Interviewer: The target is Tubulin-specific chaperone A from Endopterygota: MADPRIKQITIKTGVVKRLAKEKTVYKKEVTNEQNRLEKFKAQGADSHVISKQEEVIQECLMMVPDCQR

The starting nanobody, numbered sequentially along its chain, is: QVQLVESGGGLVQAGDSLRLACAASGITISTSNIGWFRQAPGKEREYIARILAISGNTYYADSVKGRYTISRDNAKNTAYLQMNSLKPEDTANYYCAARDLGRYSGGYGGFAYWGQGTQVTVSS

All structures and binding effects here are model predictions, so experiments might show something different.

What does the nanobody swap R50T do?

Designer: It ranks far worse. R50, in CDR2, forms a salt bridge with the target's E29 and lies against its M63. With threonine, the mutant has no reliable pose, probably because a short, neutral side chain can neither reach the glutamate nor balance its charge.

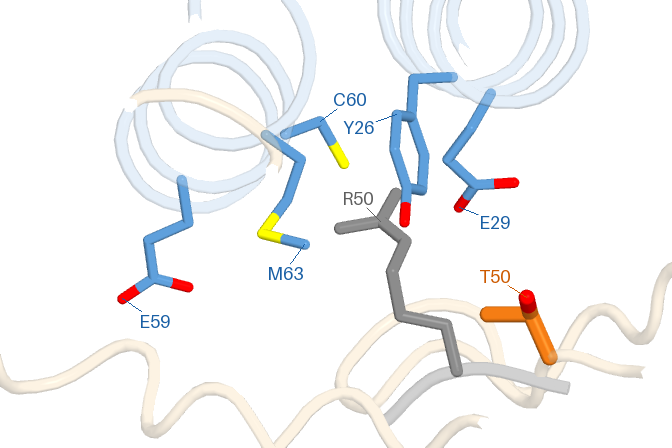
R50T near the target's Y26, E29 and M63, with the old side chain gray, the new one orange and target residues blue. The close-ups each come from a single predicted structure, whose polar contacts are dashed; a bond that most other predictions lack is treated as absent in the text.

Interviewer: What about N33K together with L52H?

Designer: The modelled interface deteriorates sharply. Originally, N33 in CDR1 touches the target's M63, and L52 in CDR2 rests against its E59. The mutant cannot be placed with confidence. Added charge beside methionine or the loss of leucine's greasy surface could be responsible, but the pair doesn't separate them.

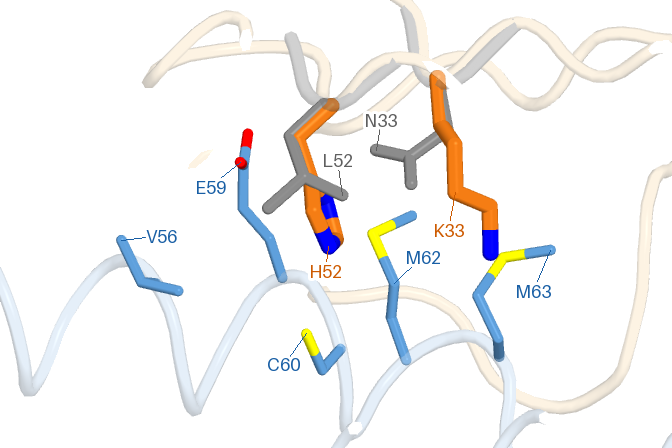
N33K and L52H laid onto the earlier pose, near the target's E59, C60 and M63.

Interviewer: And F111W, in CDR3?

Designer: That is computed to be unfavorable. F111 sets its ring against the target's M63, a good partner for an aromatic group. Tryptophan leaves the pose uncertain, which suggests the larger ring system fits poorly there.

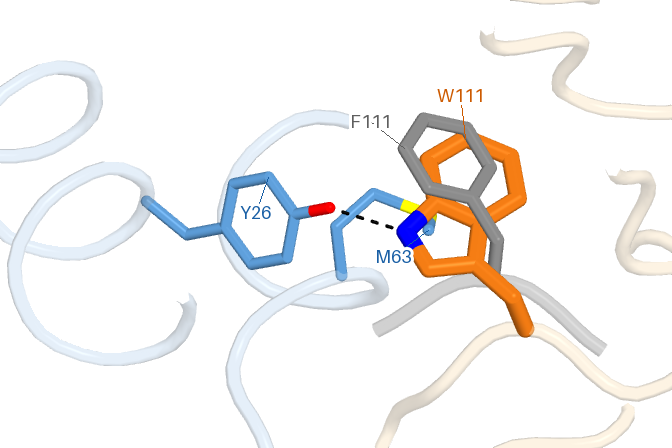
F111W beside the target's Y26 and M63.

Interviewer: How does S32A fare?

Designer: It ranks about the same. Neither side chain at this CDR1 position makes a lasting contact with the target. Elsewhere, the binder's N33, L52 and R99 pick up contacts with the target's E59, C60 and M63, respectively, to no net benefit. The starting sequence remains the working design.

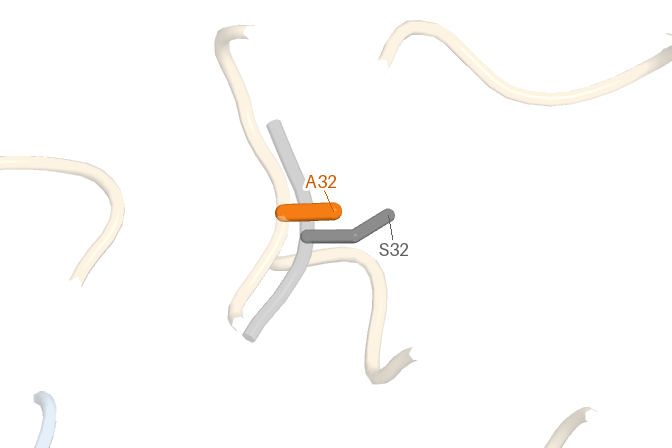
S32A, with no target residue close enough to be drawn.

Interviewer: Suppose Y59Q and R99E go in together?

Designer: Predicted affinity decreases greatly. The binder's Y59, in CDR2, lies across the target's E29, E33 and C60 and hydrogen-bonds to E33. R99, in CDR3, touches the target's M62 and bonds to its backbone. The mutant has no dependable pose. Losing the ring could hurt, as could bringing negative charge toward an acidic surface, and either may dominate.

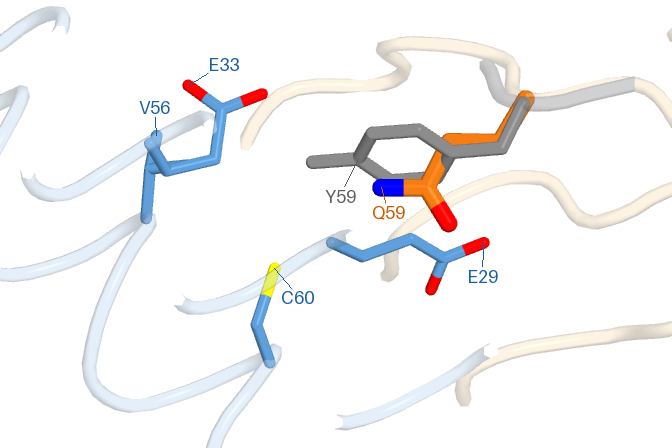
Y59Q laid onto the earlier pose, near the target's E29, E33 and C60.

Interviewer: What happens with R50K?

Designer: The modelled interface improves. Lysine keeps the salt bridge to the target's E29 and the contact with M63, and also meets Y26. Nearby, the binder's N33 and S55 gain hydrogen bonds to the target's E59 while A53 loses one, and I54 reaches the target's E55. Taken with the threonine result, this suggests the site needs a long, positive side chain, with slimmer lysine fitting best of the three. This becomes the working design.

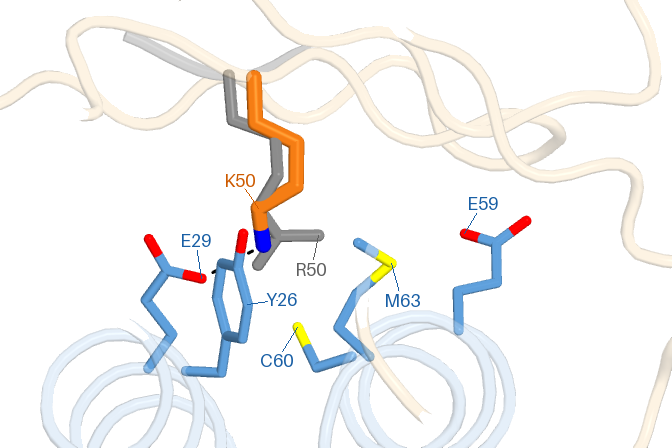
R50K among the target's Y26, E29 and M63.

Interviewer: And S105W on that background?

Designer: It is computed to be strongly unfavorable. S105, in CDR3, only grazes the target's M62, and with tryptophan no convincing pose emerges. So slight a contact explains little, though the bulk may disturb the loop.

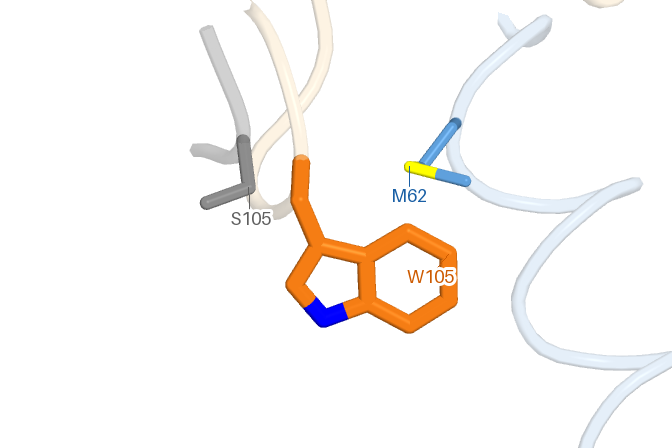
S105W beside the target's M62.

Interviewer: What does L101F do in the same loop?

Designer: The mutant ranks worse. Leucine rests on the target's M62, while phenylalanine touches both M62 and E59. The contacts don't account for the decline, but they show that touching more of the target need not help.

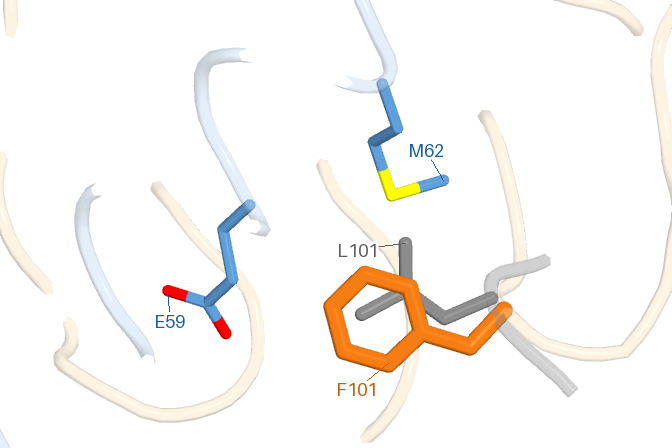
L101F near the target's E59 and M62.

Interviewer: How about F111Q?

Designer: Predicted affinity decreases steeply. The ring that covers the target's M63 gives way to a polar amide, and the pose becomes unreliable. Since tryptophan also does worse, the position seems to want a nonpolar group of about phenylalanine's size.

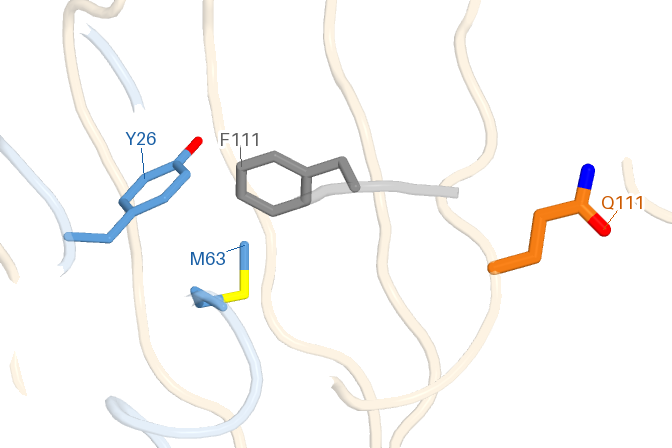
F111Q laid onto the earlier pose, near the target's Y26 and M63.

Interviewer: And L52I combined with G107I?

Designer: That pair ranks far worse. In the working design, L52 contacts the target's E59 and C60, and G107 in CDR3 makes a backbone-to-backbone hydrogen bond with its D66. The mutant settles into no trustworthy pose. Isoleucine branches close to the backbone, which might spoil the fit at 52 or forbid a bend that glycine allows at 107. Neither swap is tested alone.

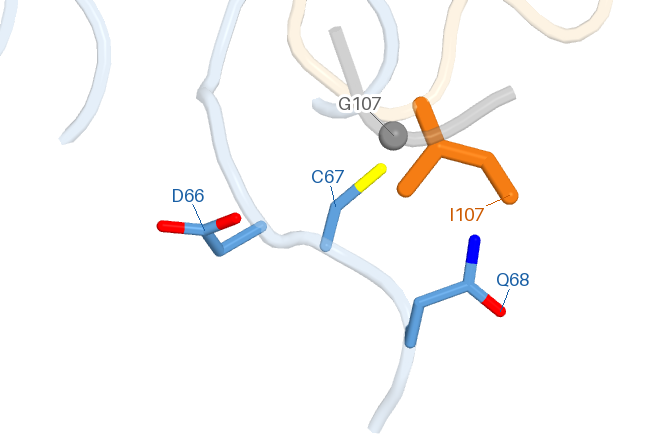
G107I laid onto the earlier pose, near the target's D66, C67 and Q68.

Interviewer: What comes of G109W?

Designer: Predicted affinity increases. This CDR3 glycine only skims the target's M63, V64 and P65. In the mutant the pose shifts, and tryptophan lies against the target's K21, E22, V25 and Y26, with backbone-mediated hydrogen bonds to E22 and Y26. The binder's Y108 gains a contact with the target's R18, while its E44 loses one, and N33 lets go of the target's E59 and M63. Covering that helical patch with a broad ring plausibly outweighs the losses. W109 joins the working design.

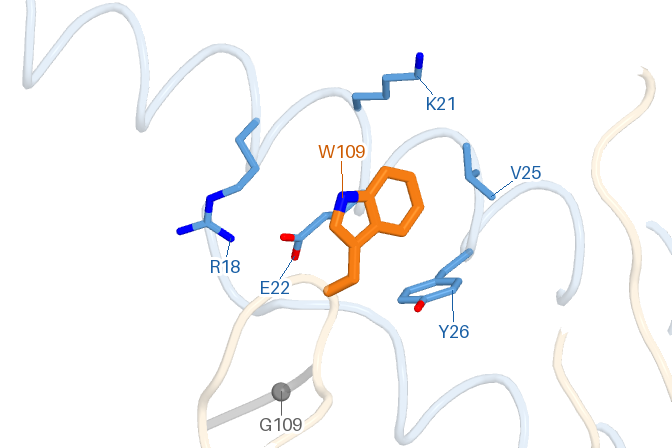
G109W, with the old binder laid onto the new pose, near the target's K21, E22, V25 and Y26.

Interviewer: Does I54T, in CDR2, change anything?

Designer: Predicted affinity is essentially unchanged. Isoleucine leans on the target's E55 and E59, and its backbone bonds to E59. Threonine keeps the backbone bond and trades the packing for another hydrogen bond to E59. The exchange looks even, and isoleucine stays.

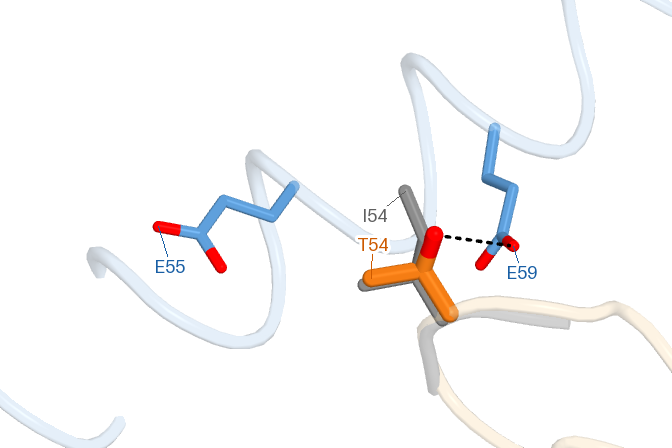
I54T beside the target's E55 and E59.

Interviewer: What about S55H with Y108P?

Designer: The combination is computed to be favorable. S55, in CDR2, bonds to the target's E59 through both backbone and side chain. Histidine keeps the backbone bond, spreads over the target's K52, E55 and V56, and hydrogen-bonds to E55. The binder's A53 regains its bond to E59, and L52 its contact with C60. In CDR3, Y108 rests on the target's R18, whereas proline just brushes R18 and E22. Histidine's wider reach may help, or proline may stiffen the loop, so the credit can't be assigned. Both enter the working design.

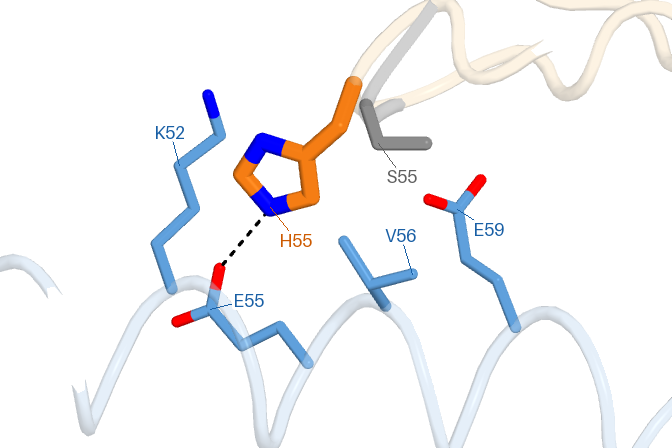
S55H among the target's K52, E55, V56 and E59.

Interviewer: And R99L?

Designer: The modelled interface holds steady. In this design R99 has only a glancing contact with the target's M62 and M63, and leucine has no consistent one. The position apparently contributes little now, and arginine is retained.

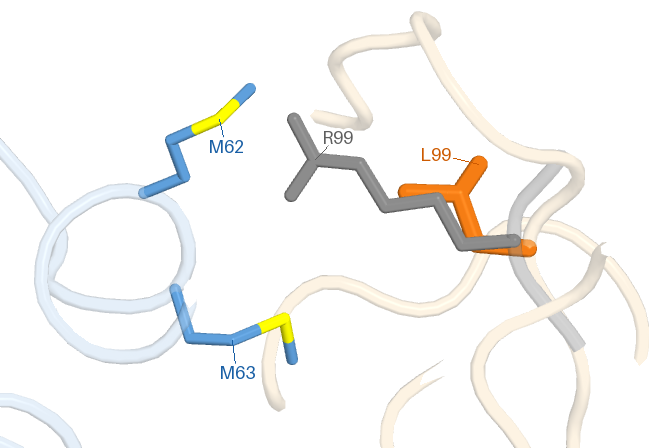
R99L near the target's M62 and M63.

Interviewer: What does W109G do?

Designer: It ranks far worse. The ring lying across the target's K21, E22, V25 and Y26 is gone, and the pose is no longer well defined. Earlier designs do find a pose with glycine here, so the version carrying H55 and P108 seems to depend more heavily on tryptophan.

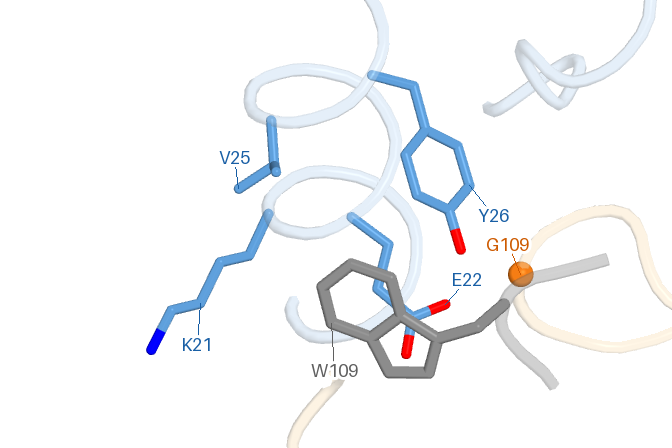
W109G near the target's K21, E22, V25 and Y26.

Interviewer: How does Y59G turn out?

Designer: The modelled interface deteriorates. Tyrosine's contacts with the target's E29, E33 and C60, including the hydrogen bond to E33, shrink to a faint touch on E29. The binder's Y47 also loses the target's Y26, although L52 gains M63. The ring and hydroxyl probably help brace this part of the interface, and Y59 stays.

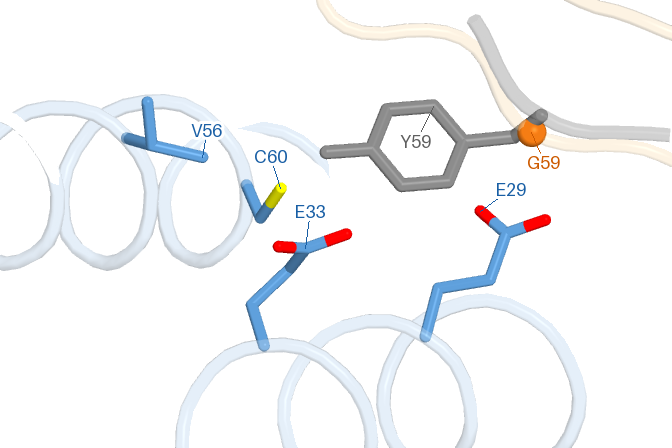
Y59G near the target's E29, E33 and C60.

Interviewer: Which design ranks best overall?

Designer: The one carrying R50K, S55H, Y108P and G109W. It ranks far better than the start, with moderate confidence in its predicted interface. Its sequence is: QVQLVESGGGLVQAGDSLRLACAASGITISTSNIGWFRQAPGKEREYIAKILAIHGNTYYADSVKGRYTISRDNAKNTAYLQMNSLKPEDTANYYCAARDLGRYSGGPWGFAYWGQGTQVTVSS

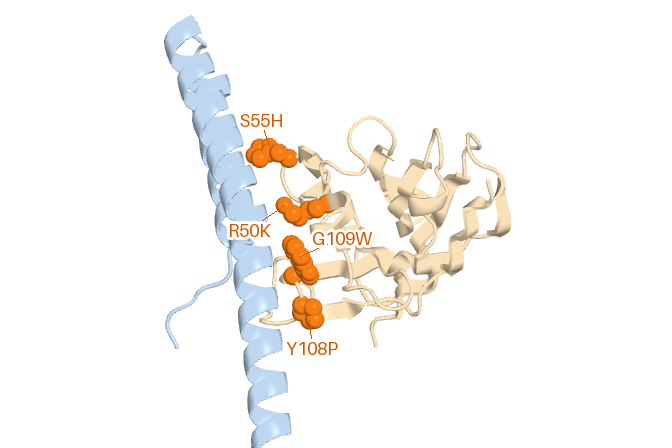
The final complex, with the target pale blue, the binder pale orange and side chains that differ from the start as orange spheres.

Interviewer: So what does this target want from a binder?

Designer: The predictions favor aromatic cover for its helical surface, with polar partners for its glutamates. On the binder, that means tryptophan at 109 over the target's K21, E22, V25 and Y26, phenylalanine at 111 against M63, and tyrosine at 59 bonding to E33. Position 50 needs a long, positive side chain for the target's E29, preferably lysine.

The binder's backbone from 53 to 55 holds the target's E59, and histidine at 55 reaches its E55, though that swap is favored only as a pair with P108. In the framework, Y47 meets the target's V25, Y26 and E29, and D62 pairs with its K28, but neither is tested by a swap.

Positions 32, 54 and 99 tolerate the single swaps tried. The predictions argue against threonine at 50, stripping the rings from 59, 109 or 111, and adding bulk at 101, 105 or 111. A larger ring is favored at 109, where it finds a broad patch of the target to lie on.